# Engineering a minibinder against a Brachyspira PepSY-like protein

The target was a putative beta-lactamase-inhibitor-like, PepSY-like domain-containing protein from Brachyspira, possibly a single domain of it. Its binding site centered on a set of beta strands and their adjoining loops.

Target sequence: MKKFYLFLVLLSFFSSGYIFFDDDSGHFNQIPYESIPDLSKEFIENNFNDYTIHNTLMSGNTYIVVFKGGSSIHFNYKGEWINIIGNRNIISFERANKFIPSNIINTLKSKYNKINSIYKKSKGYQFKVDDEKIVSFDKEGNII

The binder had 63 residues, with two helices joined by a long loop.

Starting sequence: PSEEDIRDVMAFLKSLYDLWKAAKNNDDPDDDSPRFAKQLGKTEEEFLALLMQLGAMMLYGPQ

Backbone model:
Amino acid sequence: MKKFYLFLVLLSFFSSGYIFFDDDSGHFNQIPYESIPDLSKEFIENNFNDYTIHNTLMSGNTYIVVFKGGSSIHFNYKGEWINIIGNRNIISFERANKFIPSNIINTLKSKYNKINSIYKKSKGYQFKVDDEKIVSFDKEGNII
Amino acid sequence: PSEEDIRDVMAFLKSLYDLWKAAKNNDDPDDDSPRFAKQLGKTEEEFLALLMQLGAMMLYGPQ
Repeated sequence: MKKFYLFLVLLSFFSSGYIFFDDDSGHFNQIPYESIPDLSKEFIENNFNDYTIHNTLMSGNTYIVVFKGGSSIHFNYKGEWINIIGNRNIISFERANKFIPSNIINTLKSKYNKINSIYKKSKGYQFKVDDEKIVSFDKEGNII
Repeated sequence: PSEEDIRDVMAFLKSLYDLWKAAKNNDDPDDDSPRFAKQLGKTEEEFLALLMQLGAMMLYGPQ
């Protein structure tokens, strides 16, 4: 039992709490929400203030805010969003229109029923729509 | 942790796995996403073990 099993469980928790960071390996750590960049906090307050924050994580120079429902927003080291993943909380077209160019949102509304996830790419935007379809746009709003 | 918390964490971990898988097969040098996906030297089994460790930390670790 009992002592040995309990000792192993405690080691697992202790190890998780003391995992040393390797910025290149992508290890994950919990951090206080208050410690993420001001730009990231502004983005969440302006666009996702109705979501409940569950965990805030850091991996290398990437900040990840996880919400109740399993949705998340990833931010780069400057605090700019790079991925928005809705999971059970779909991203409404109205919400997305607050930070995605309107011509792209209008095209999405004309062709698809819902947005599952949004990925910012160097050359534009990529969307997961209707649970399984991937669609990409350039910065000007043209389908790629 | 509640059943809902477990479900939420598992959905989140799935999203990380999907991003890792996509990054492993993609070469976009301007994409800031690859930081956690820079686990490209890891096998799938090693990355899944990392995700399970992360899930345990999120559910049972210091909050």

All structures and outcomes were computed with a model rather than measured. At the start, the binder's first helix laid F12 against target strand residues L57, I64, V66 and S72, while its second helix placed L54 and M58 alongside. Each variant was made from the running best and compared with it, and mutations were carried forward only when predicted binding improved.

## The central strands and their margins

The variant L19M+Q39E left predicted binding about the same. In the first helix, binder L19 had rested on target Y119, whereas methionine met H74. In the loop, Q39E gave up a contact with target G26. The binder shifted, and its second helix gained contacts with target F14 and F28, so gains may have offset losses.

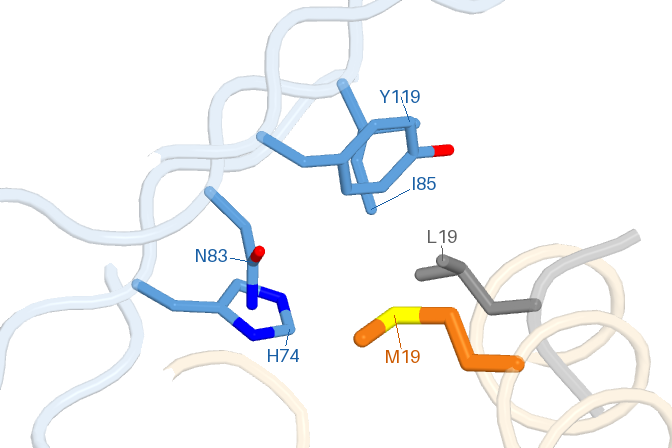
Binder mutation L19M, with the old side chain in gray, the new one in orange, and target H74, N83, I85 and Y119 in blue. Throughout, dashed lines are the polar contacts of just the one model drawn; the text counts only contacts that most of the models share.

With R35N+Y60S, predicted affinity was essentially unchanged. Binder loop residue R35 had only grazed target T62, and the shorter asparagine settled against S59 and G60 without evident benefit. Binder position 60, in the second helix, made no lasting contact as either tyrosine or serine.

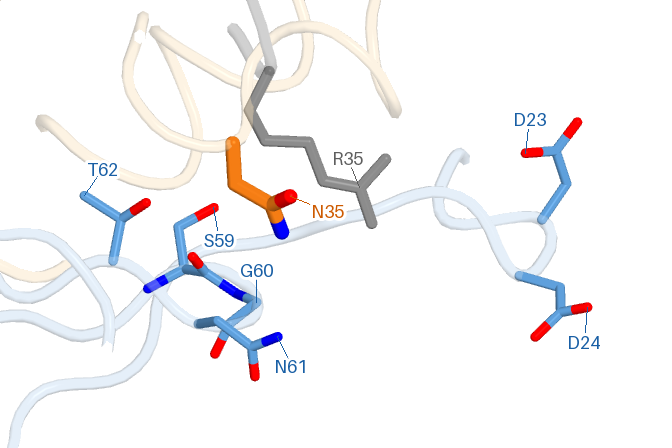
Binder mutation R35N beside target S59, G60, N61 and T62.

D5H+F12H was predicted to weaken binding greatly. Binder position 5 skimmed target H54 before and after. At binder position 12, however, histidine kept only target V66, losing L57, I64 and S72. A smaller, more polar ring probably suited this largely hydrophobic patch poorly, although the mutation was not tested alone.

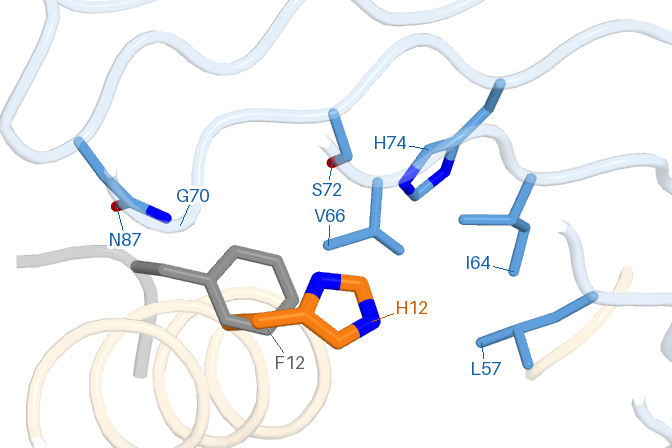
Binder mutation F12H with target L57, I64, V66 and S72.

D31N+Q63F was computed to be roughly neutral. Removing the charge from binder loop residue D31 exchanged a salt bridge with target K121 for a hydrogen bond to N83, while binder D30 gained a hydrogen bond to target S122. The binder's terminal residue 63 remained at the fringe of the interface.

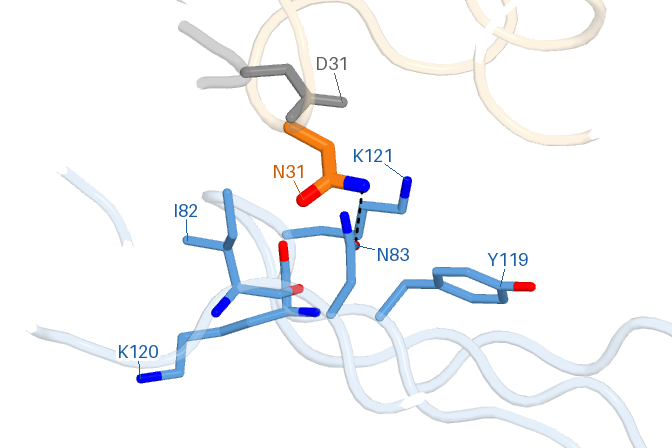
Binder mutation D31N near target I82, N83 and K121.

## The target's loops and amino-terminal helix

For A11L+R35D, predicted binding was stronger, and this variant became the running best. In the first helix, binder L11 kept alanine's backbone hydrogen bond to target N87, and its longer side chain also reached R88. Binder D35 formed a backbone hydrogen bond to target T62, which arginine had merely brushed. Either the extra packing or a better seated loop could have accounted for the gain.

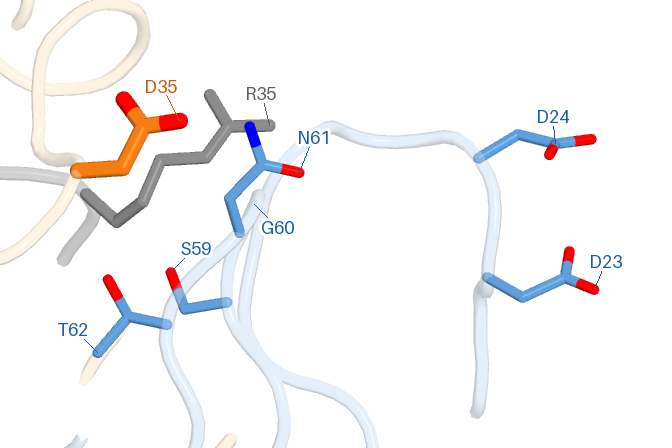
Binder mutation R35D beside target S59, G60, N61 and T62.

Adding D32N+A56M raised predicted affinity, and both mutations were carried forward. In the second helix, binder A56 had made no stable contact, but methionine reached L10 and F14 in the target's amino-terminal helix, a plausible match for a long, flexible, nonpolar side chain. Binder position 32 stayed peripheral, though nearby P34 and D35 gained contacts with target T62 and N61, respectively, so the loop may also have contributed.

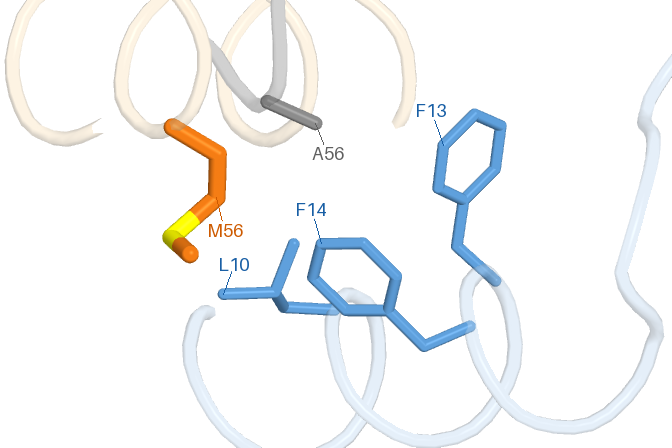
Binder mutation A56M facing target L10, F13 and F14.

## The binder's loop and second helix

P34V+M58T made the design far less likely to bind, by the model. Binder P34 had sat against target T62 and I82, and valine held neither. Binder M58 had covered target N55 and V66, whereas the short, polar threonine only brushed H54 and N55. The binder shifted as well. Loss of proline's rigidity, methionine's reach or both may have been responsible.

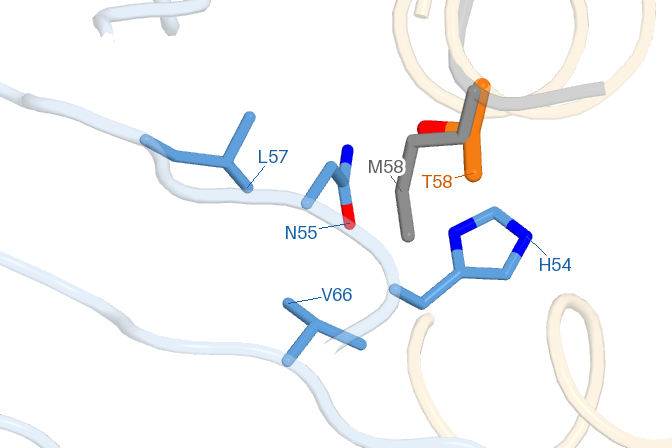
Binder mutation M58T with target H54, N55, L57 and V66.

Predicted affinity fell sharply with F36I+L54F. Binder loop residue F36 had spanned target F28, I64 and H74, but isoleucine found no consistent partner. In the second helix, L54F retained target F28 and lost L57, so a larger side chain did not mean broader packing. Both mutations thinned the central interface, and their effects could not be separated.

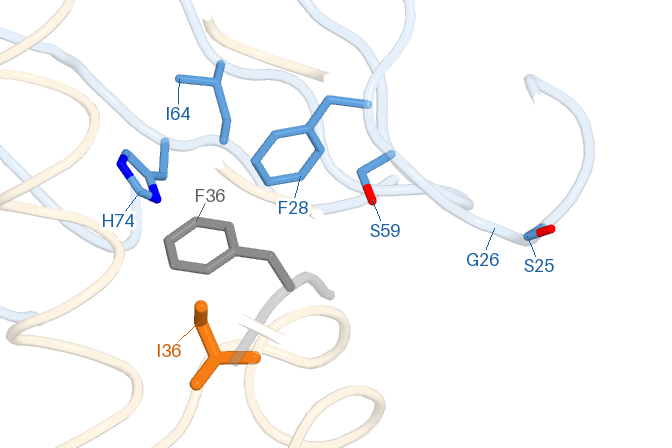
Binder mutation F36I near target F28, S59, I64 and H74.

L11A+D35R, which restored two starting residues, was predicted to weaken binding. Binder A11 no longer reached target R88, and binder R35 lost the hydrogen bonds to target N61 and T62. A salt bridge from binder D8 to target R88 appeared but evidently did not compensate. This supported the L11 and D35 pair without showing which member mattered more.

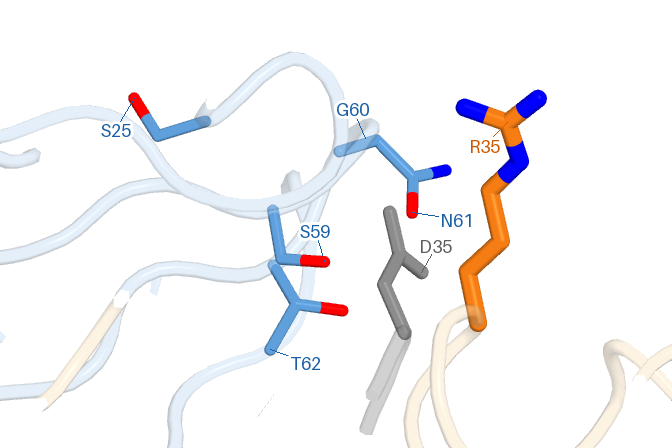
Binder mutation D35R beside target G60, N61 and T62.

F36W+M57E was computed to be unfavorable. Binder W36 kept target F28 but met S59 and T62 in place of I64 and H74, perhaps because the larger ring did not fit the original site. M57E replaced packing against target Q30 with a backbone hydrogen bond, while binder P62 lost its own bond to that residue.

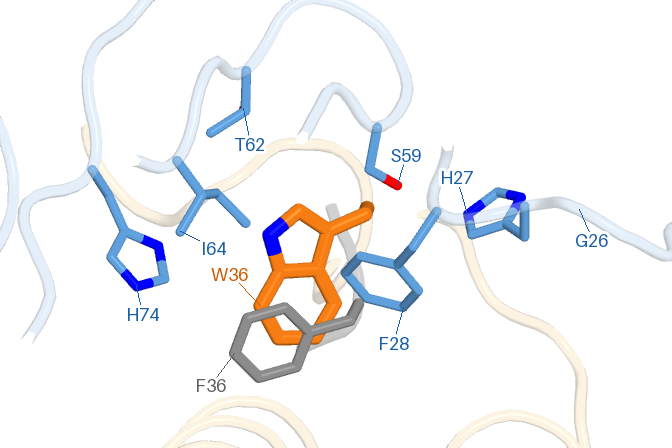
Binder mutation F36W among target F28, S59, T62, I64 and H74.

## The flanks of the binder's helices

With K14M+E45D, predicted binding was weaker. Binder K14 had lacked a regular partner, whereas methionine lay against target K3 and F7, and neighboring first-helix residues gained hydrophobic contacts too. Binder position 45, in the second helix, stayed out of the interface. These added contacts did not explain the decline.

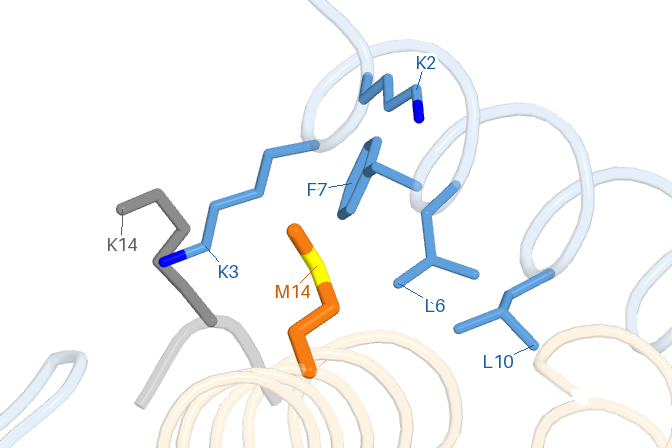
Binder mutation K14M near target K3, L6, F7 and L10.

N32W+L48Y lowered predicted affinity. Binder N32 had lightly touched target I82 and the stretch from K120 to S122, and binder L48 had grazed target L6. Neither aromatic replacement made a lasting contact. The binder moved and its loop lost contacts with target N61, T62 and S122, suggesting that the added bulk acted indirectly.

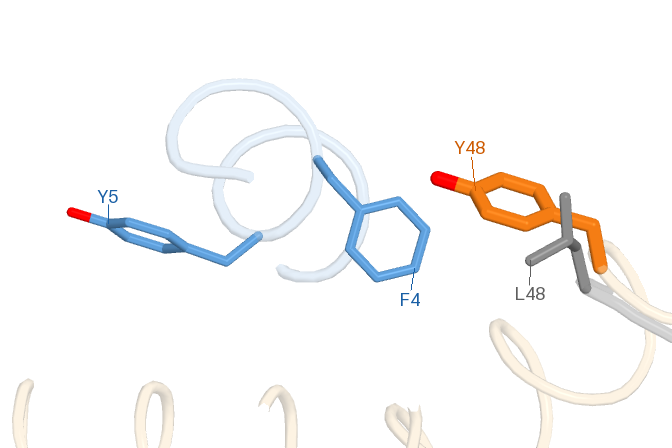
Binder mutation L48Y with target F4 and Y5.

A49F+L51Y was computed to be strongly unfavorable. In the second helix, binder F49 reached target F20, where alanine had had no steady partner, and binder Y51 rested on target F28, which leucine had only skimmed. The contacts gave no reason for so large a loss, though the bulky rings might have strained the binder's own fold.

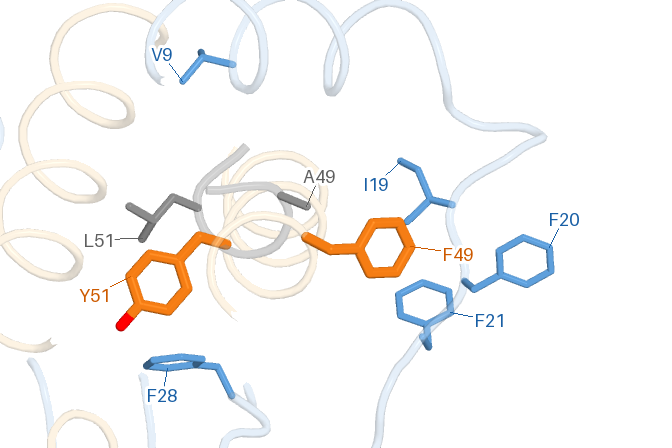
Binder mutations A49F+L51Y near target I19, F20, F21 and F28.

## The hydrophobic center of the interface

P34Q+F36S made little difference to predicted binding. Binder Q34 gave up proline's contacts with target T62 and I82. Binder S36 lost target F28, but stayed against I64 and H74, hydrogen bonding to H74 and, through its backbone, to S59. Since isoleucine and tryptophan had both lost I64 and H74, engaging those target residues may have mattered more than having a ring. The running best kept P34 and F36.

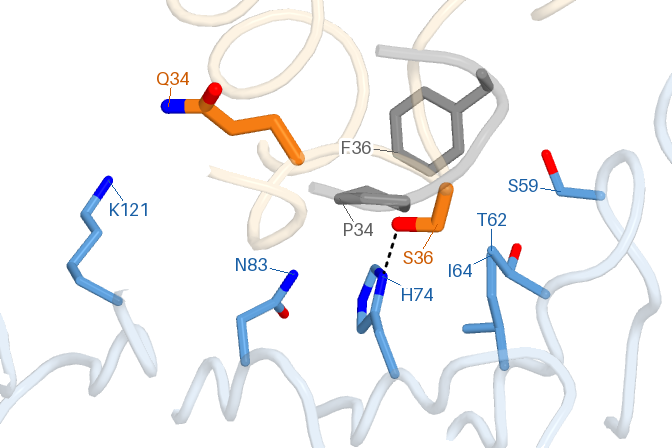
Binder mutations P34Q+F36S with target S59, T62, I64 and H74, the old binder overlaid on the new pose.

F12I+F47E left the design less likely to bind, by the model. Binder I12 touched target V66 and G70, abandoning L57, I64 and S72, and binder L11 lost its backbone hydrogen bond to target N87. Hydrophobicity alone seemed insufficient at position 12. Binder position 47 had no stable target contact in either form, although a new charge there could have disturbed the second helix.

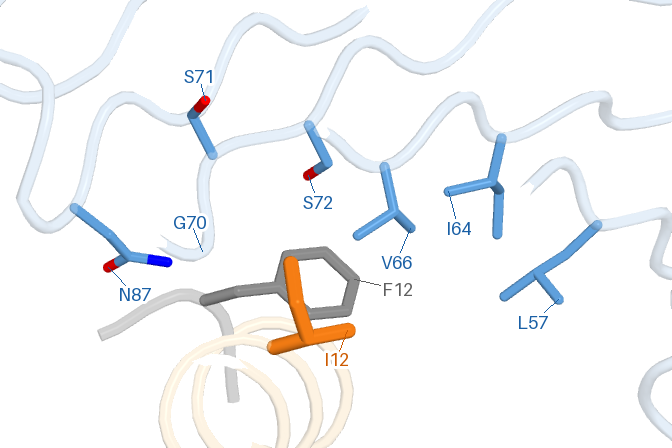
Binder mutation F12I with target L57, I64, V66, G70 and S72.

Predicted affinity fell with F12L+M57I. Like histidine, leucine at binder position 12 retained only target V66. Binder I57 still lay against target Q30, although binder P62 lost its hydrogen bond there. Every replacement of F12 had thus covered less of the strands, suggesting that the patch favored a broad, flat, nonpolar ring.

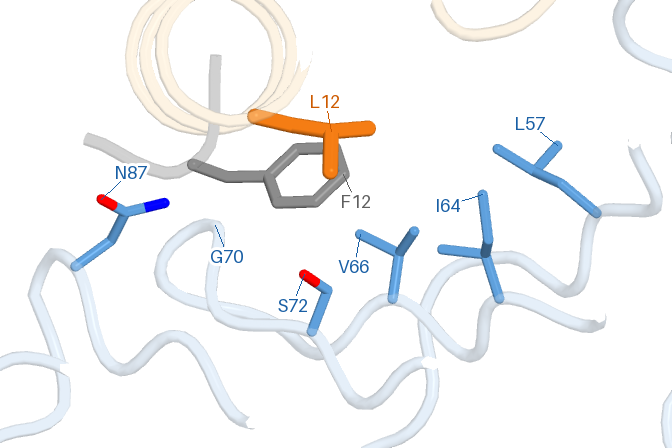
Binder mutation F12L with target L57, I64, V66 and S72.

For M52D+M58S, predicted binding was much weaker. Binder M52 had rested on target V9 and L10, and binder M58 on target N55 and V66. Neither short, polar replacement held on to the target, and the binder changed position. Together with M58T, this suggested a need for nonpolar reach at position 58, though placing aspartate near a hydrophobic helix could also have been costly.

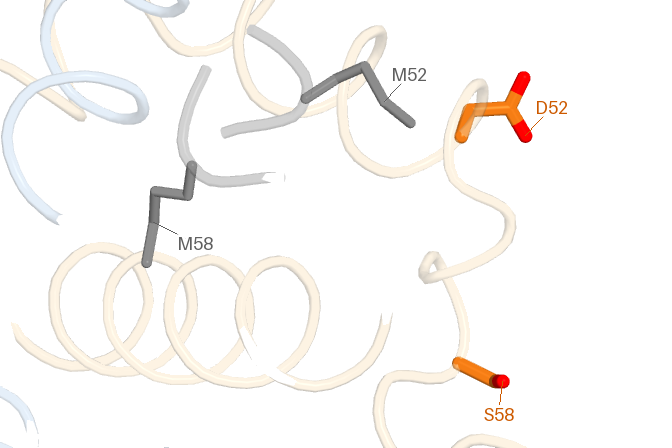
Binder mutations M52D+M58S, with the old binder overlaid on the new pose and no target residue near enough to draw.

## The interface as a whole

The best design overall carried A11L+D32N+R35D+A56M. Its predicted binding was stronger than that of the starting design, and its interface was modelled with confidence.

Final sequence: PSEEDIRDVMLFLKSLYDLWKAAKNNDDPDDNSPDFAKQLGKTEEEFLALLMQLGMMMLYGPQ

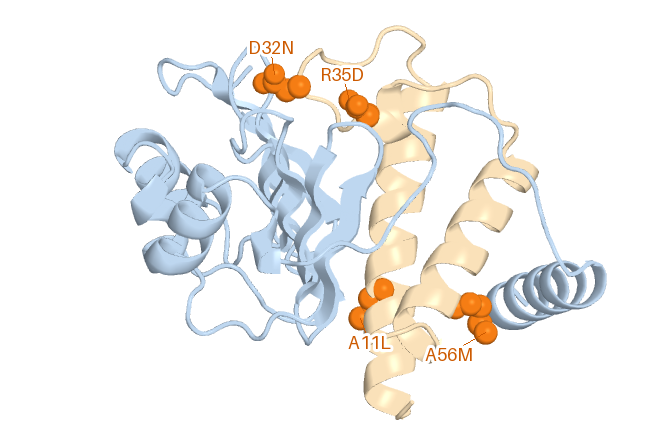
The final complex, with the target in pale blue, the binder in pale orange and the side chains that differ from the start as orange spheres.

Because mutations came in pairs, preferences at single positions remained inferences. At the center, the predictions favored phenylalanine at binder position 12 over target L57, I64, V66 and S72, leucine at 54 against target F28 and L57, and methionine at 58 against target N55 and V66. Binder position 36 appeared to need contact with target I64 and H74, which phenylalanine supplied, as did serine when paired with Q34.

Around this center, the predictions favored methionines at binder positions 52 and 56 along target V9, L10 and F14, and leucine at 11 beside target N87 and R88. In the binder loop they favored asparagine at 32, alongside M56, and aspartate at 35, hydrogen bonded to target N61 and T62. They disfavored variants with smaller side chains at binder position 12, short polar residues at 52 and 58, or added aromatic bulk at 32, 48, 49, 51 and 54, even where that bulk created new contacts.